Side-chain substitutions in a minibinder against a putative pre-16S rRNA nuclease

The surface covered by the binder ran across neighbouring helices of the target and onto an adjoining loop and strand, mixing aliphatic side chains with polar ones. The target was a putative pre-16S rRNA nuclease from the Terrabacteria group, possibly a single domain of it, and the binder was an 82-residue minibinder.

Target sequence: MSRLLGLDIGEKRIGIAISDAMGWIATPHSVYLRVGYGPDVRHIQQLMQQLGADSVVVGLPRNMDGSLGPSAMKAQAFADKLTEAGIPVTFWDERLSTVSAQRSLIEGGMRRQQRRDTVDKVAAAVILQAYLDAHTNQ

Starting binder sequence: NEAEHTARAAMNIIRANAGRPIVSVPIIFEGEIFLLKAVKKKDGTVYNLYQILENGEAELVSTTMSADEFERRVAAKLESLQ

Predicted complex (target, then binder):
């Protein structure tokens, strides 16, 4: 089975997580500093090839009424560039999981000297793990 | 203490979602990354604590079927890092 890449897409940084081949555990991988759509998409393509991932999960924090806020719209815009480049993208609706509570947990510890890059890539793992939990046994 | 608070906060998320077949919560403590995974099975819920190693592998470090005992084990593991 091929692996999945999980993305937490921000304005300046993309947190990246990778699944195991069985789709059981998501692990944090890296943080990428954004340069622009072209270089950013090429980085994702190269990483997918290096890691053996054939599709991407992107977290979208929708409002409770189903609409996209500004940060979700920016994540959607980047994901559209991935799709234009031929990368299969699945969005994960964060309302359907514990992602927001888990984000609060890991982000609440930042003043306790946790490294920013560690927090960002764990946030990507939160997204991917929630997707895997919902799709692995049902 | 900080280890107990962190373990409790992660377990609160798991308990609040006990109706789901699988609930996983990552945590960061003292620079180390852990994954708590609760898996609902026909004879009870299995709680697994994984430590995510620097090479990206997940090492199973504790397993139990008691939520309260699992919380204590998570707190003890985190406390050992301090």
């Amino acid at each position: 089975m091929s692996r999945l890449l999980g993305l937490d897409i921000g304005e300046k940084r993309i947190g990246i997580a990778i699944s195991d081949a069985m789709g059981w555990i998501a692990t944090p991988h890296s943080v990428y500093l954004r340069v622009g759509y072209g270089p950013d998409v090429r980085h994702i393509q190269q990483l997918m090839q290096q890691l053996g991932a054939d599709s991407v999960v992107v977290g979208l924090p929708r409002n409770m009424d189903g609409s996209l806020g500004p940060s979700a719209m920016k994540a959607q815009a980047f994901a559209d560039k991935l799709t234009e480049a031929g990368i299969p993208v699945t969005f994960w609706d964060e309302r359907l999981s514990t992602v927001s509570a888990q984000r609060s947990l890991i982000e609440g510890g930042m003043r306790r000297q946790q490294r920013r890059d560690t927090v960002d890539k764990v946030a990507a793992a939160v997204i991917l793990q929630a997707y895997l939990d919902a799709h692995t046994n049902q | 203490n900080e280890a107990e608070h962190t373990a409790r906060a992660a377990m609160n998320i798991i308990r609040a979602n006990a109706g789901r077949p699988i609930v996983s919560v990552p945590i960061i403590f003292e620079g180390e990354i852990f994954l708590l995974k609760a898996v609902k099975k026909k004879d009870g819920t299995v709680y697994n604590l994984y430590q995510i190693l620097e090479n990206g592998e997940a090492e199973l470090v504790s397993t139990t079927m008691s939520a309260d005992e699992f919380e204590r084990r998570v707190a003890a593991k985190l406390e050992s890092l301090q």

The binder's first helix and first strand lay against the target's helical face, which included Thr98, Gln102, Leu105, Val122, Gln129 and Asp133, while its other strands reached the target segment from Trp24 to Pro28. All structures and binding outcomes described here were computed, not measured.

1. Glu2Gln, in the binder's first helix, was predicted to be neutral, and the starting design remained the running best. The glutamate had formed a salt bridge with target Arg112, whereas the uncharged glutamine made no lasting contact. That ion pair therefore appeared to contribute little.

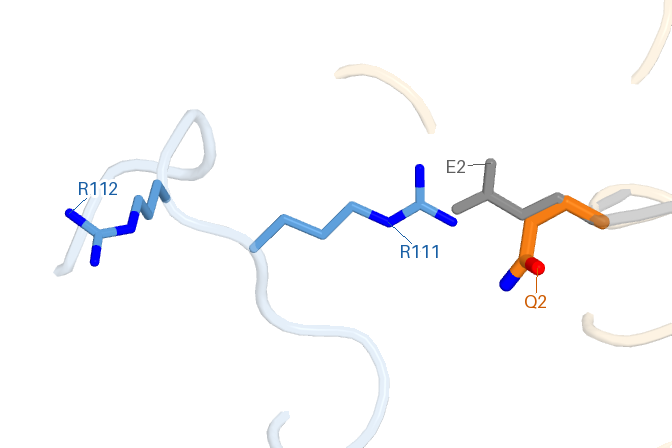
Glu2Gln beside target Arg111 and Arg112, with the old side chain in gray, the new one in orange and target residues in blue. In every panel, a dashed line is a polar contact in that particular model; some don't hold up in repeat predictions, and the text doesn't count them.

2. Ile28Arg, in the first strand, was predicted to be strongly deleterious and was discarded. The isoleucine had nestled among target Gln114, Thr118, Val119 and Val122, with a backbone hydrogen bond to Gln114. With arginine, the binder could not be placed reliably, probably because a long, charged side chain suited this largely nonpolar patch poorly.

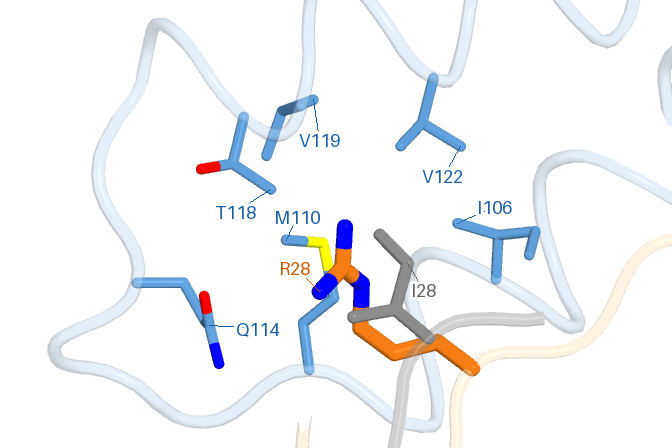
Ile28Arg with target Ile106, Met110, Gln114, Thr118, Val119 and Val122.

3. Ser24Trp, in the same strand, gave a far poorer predicted binder and was also dropped. The serine had rested against target Gln129, with backbone hydrogen bonds to Gln102 and Asp133 and a further hydrogen bond to Asp133. The mutant had no dependable binding geometry, suggesting that this polar site could not accommodate a bulky indole.

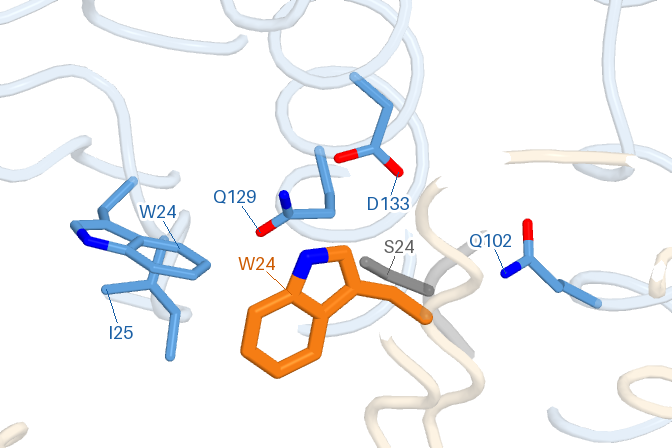
Ser24Trp among target Trp24, Ile25, Gln102, Gln129 and Asp133.

4. Met65Arg, in a binder loop, was predicted to boost binding, and the mutant became the running best. Neither methionine nor arginine made a persistent contact with the target, so the contacts did not explain the gain.

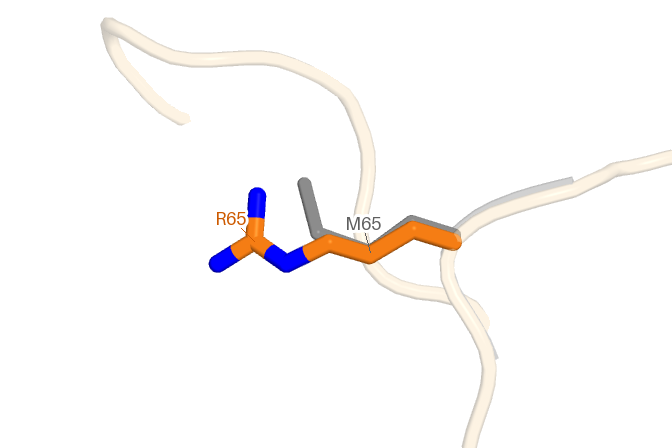
Met65Arg, with no target residue near enough to be drawn.

5. With Ala9Leu, in the first helix, the modelled interaction became weaker, and the mutation was not kept. Alanine had only grazed target Leu105; leucine settled against it, and binder Pro26 gained contact with target Gln102. These added contacts offered no clear reason for the loss.

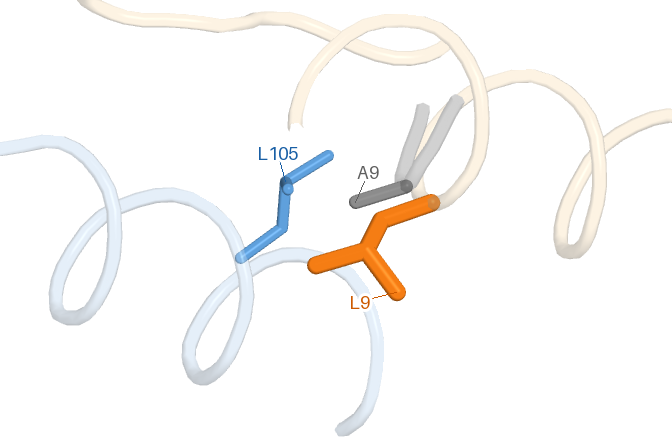
Ala9Leu beside target Leu105.

6. Lys37Tyr, in the second strand, was predicted to diminish binding greatly and was rejected. The lysine had lain against target Trp24, hydrogen-bonded to its backbone and formed a salt bridge with target Asp133. No reliable complex emerged with tyrosine, plausibly because a rigid, neutral ring could replace neither the charge nor the flexible reach of lysine.

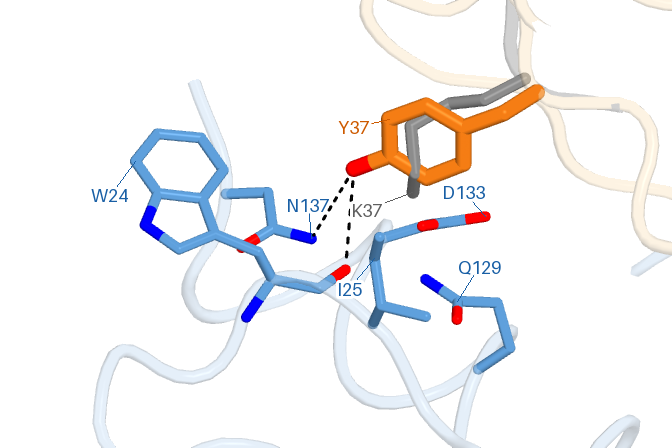
Lys37Tyr with target Trp24, Ile25, Gln129, Asp133 and Asn137.

7. Pro26Phe, in the first strand, was predicted to be beneficial, making Pro26Phe/Met65Arg the running best. Before this step, the proline had contacted only target Val126. Phenylalanine spread across target Val122, Ala125, Val126 and Gln129 and made a backbone hydrogen bond to Gln102, while binder Val25 and Ile28 gained contacts with target Gln102 and Ile106, respectively. The ring probably covered the nonpolar helical surface more fully, and restoring the backbone NH that proline lacks may also have helped.

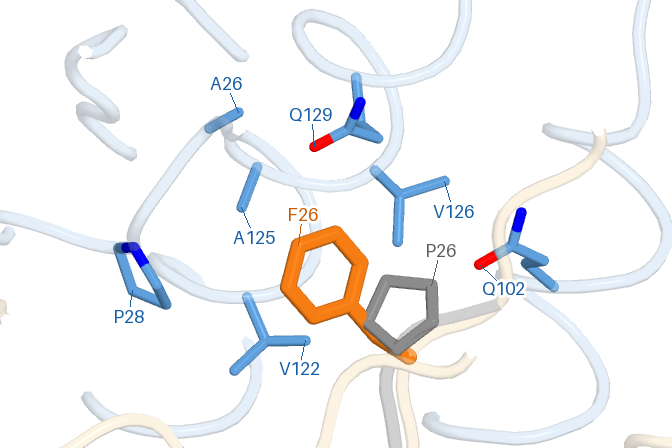
Pro26Phe with target residues including Gln102, Val122, Ala125, Val126 and Gln129.

8. Ala9Asp was predicted to be neutral and was not carried forward. Aspartate made fuller contact with target Leu105 than alanine had. A carboxylate is a poor partner for leucine, so its tolerance suggested that this helix position remained partly exposed to solvent.

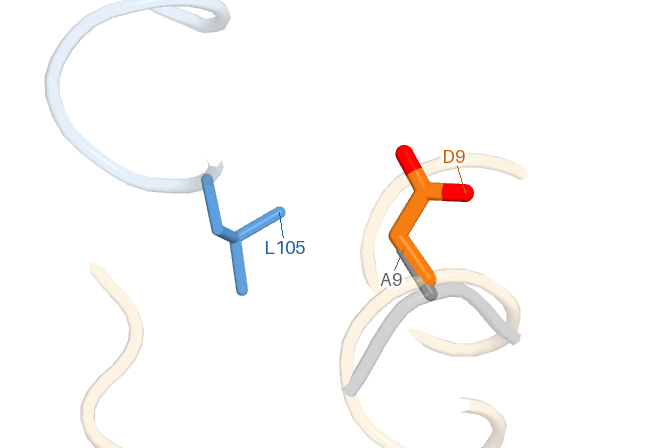
Ala9Asp beside target Leu105.

9. Ala9Leu, now made on Pro26Phe/Met65Arg, left the modelled interaction about as strong as before, and alanine was retained. Leucine again turned a glancing contact with target Leu105 into a closer one, without benefit. The penalty seen in step 5 may thus have depended on the surrounding sequence.

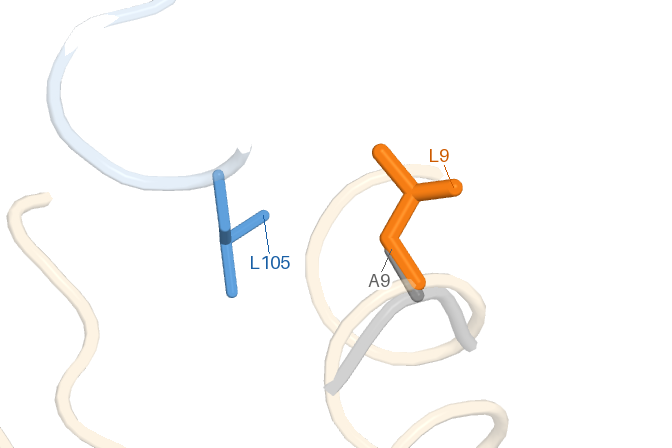
Ala9Leu next to target Leu105.

10. Leu35Val, in the second strand, made little difference to predicted binding and was not adopted. The shorter valine lost leucine's contacts with target Ile25 and Gln129. Elsewhere, binder Gly56 lost its backbone hydrogen bond to target Thr27, while binder Tyr50 gained a hydrogen bond to target Trp24. The losses may have been minor, or offset by the new bond.

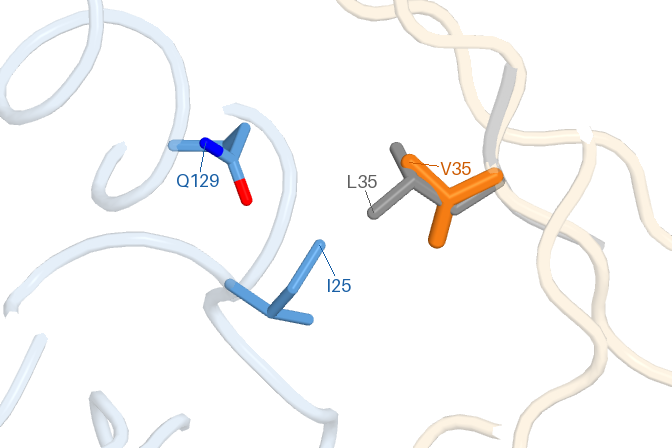
Leu35Val with target Ile25 and Gln129.

11. Ala58Tyr, in the fourth strand, gave a comparable predicted binder, and the running best stood. Tyrosine preserved alanine's contact with target Ile25 and reached target Asp20, to which it hydrogen-bonded. However, binder Ile33 lost contact with target Pro28, and binder Gly56 lost its bond to target Thr27, possibly cancelling any gain.

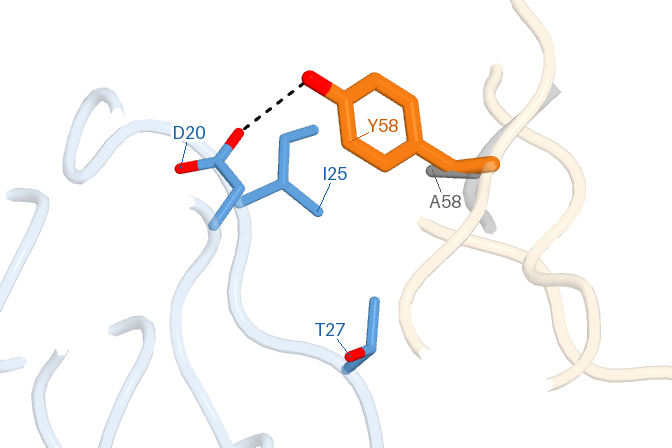
Ala58Tyr with target Asp20, Ile25 and Thr27.

12. Leu35Ile was predicted to be neutral and was set aside. The β-branched isomer kept contact with target Ile25 but not Gln129. Binder Glu2 gained a salt bridge to target Arg112 and binder Lys37 a contact with target Ile25, while the bond from binder Gly56 to target Thr27 disappeared. As with valine, the exact aliphatic shape seemed unimportant.

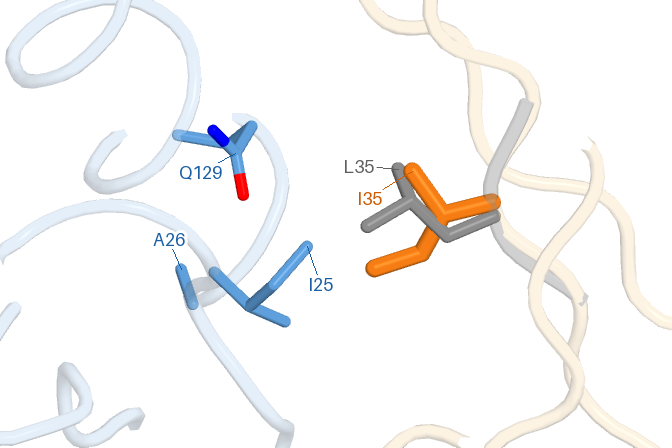
Leu35Ile with target Ile25, Ala26 and Gln129.

13. Asn17Lys, in the first helix, left predicted binding essentially unchanged and was not kept. Both side chains leaned on target Thr98, and the added positive charge found no salt-bridge partner on the target.

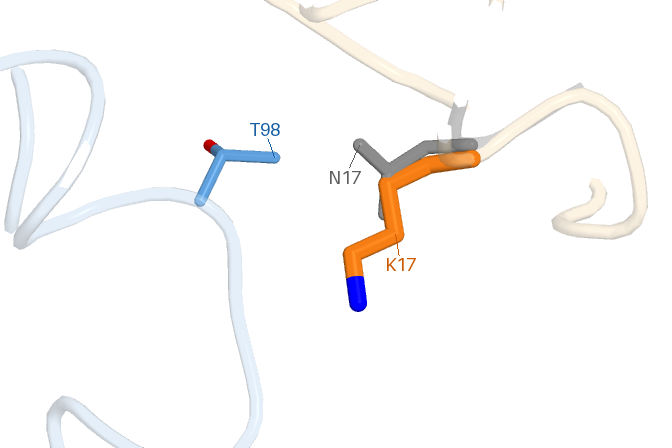
Asn17Lys beside target Thr98.

14. With Ser24Thr, the modelled interaction held steady, and serine stayed. Threonine reproduced the hydrogen bonds to target Gln102 and Asp133 and the contact with Gln129, although binder Ile28 and Leu35 lost contact with target Ile106 and Ile25, respectively. The contrast with tryptophan suggested that a small, hydroxyl-bearing residue suited this site.

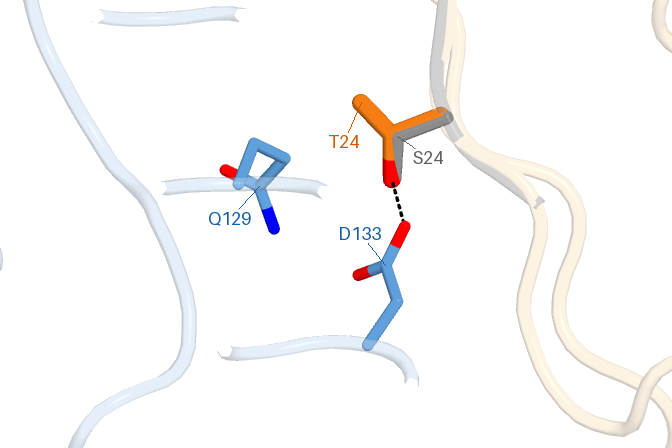
Ser24Thr with target Gln129 and Asp133.

15. Ala58Gly was predicted to be neutral, leaving the running best unaltered. Removing the methyl group reduced the contact with target Ile25 to a marginal one. Since glycine, alanine and tyrosine fared alike, this side chain probably contributed little.

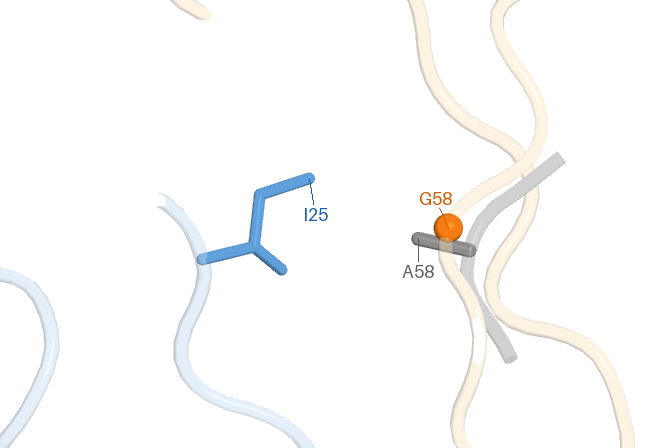
Ala58Gly beside target Ile25.

16. Ala10His, in the first helix, gave neither a better nor a poorer predicted binder and was not retained. Histidine lay against target Leu105, which alanine had only brushed. Binder Ala9 also gained contact with that leucine, while binder Ile28 lost target Ile106. Once more, closer coverage of target Leu105 brought no net advantage.

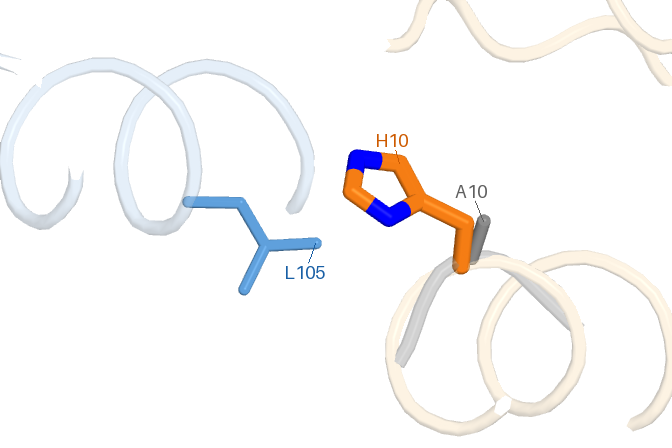
Ala10His beside target Leu105.

17. Ile13Leu, in the same helix, was predicted to be neutral, and isoleucine was kept. It had contacted target Thr98, Ala101, Gln102 and Leu105, whereas leucine reached only Ala101. Tolerance of this loss suggested that the position mattered less than its broad footprint implied.

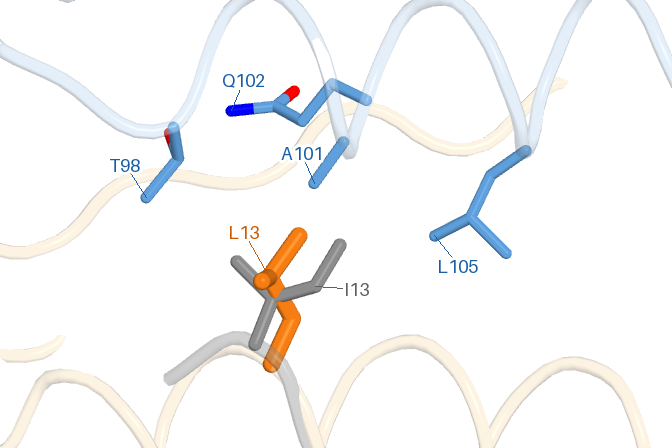
Ile13Leu with target Thr98, Ala101, Gln102 and Leu105.

The best design overall was Pro26Phe/Met65Arg, a far better predicted binder than the starting design, with a confidently modelled interface.

Final binder sequence: NEAEHTARAAMNIIRANAGRPIVSVFIIFEGEIFLLKAVKKKDGTVYNLYQILENGEAELVSTTRSADEFERRVAAKLESLQ

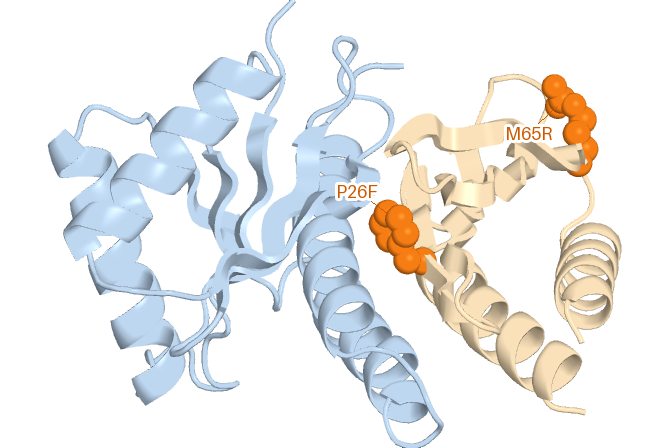
The final complex, with the target in pale blue, the binder in pale orange and the Pro26Phe/Met65Arg side chains as orange spheres.

Taken together, the predictions favored an interface carried by the binder's first two strands. Its nonpolar part comprised an aromatic residue at position 26, over target Val122, Ala125 and Val126, and an aliphatic residue at position 28, against target Val119 and Val122. Its polar part centred on target Asp133, met by serine or threonine at binder position 24 and lysine at position 37. Arginine was also favored at binder position 65, for reasons the contacts did not reveal.

The predictions argued most strongly against arginine at binder position 28, tryptophan at 24 and tyrosine at 37, and so, by inference, against placing charge in the nonpolar patch, crowding the polar site or removing the charged partner of target Asp133. Binder positions 2, 10, 13, 17, 35 and 58 tolerated the mutations tried without improving, and larger side chains facing target Leu105 were at best neutral for predicted binding.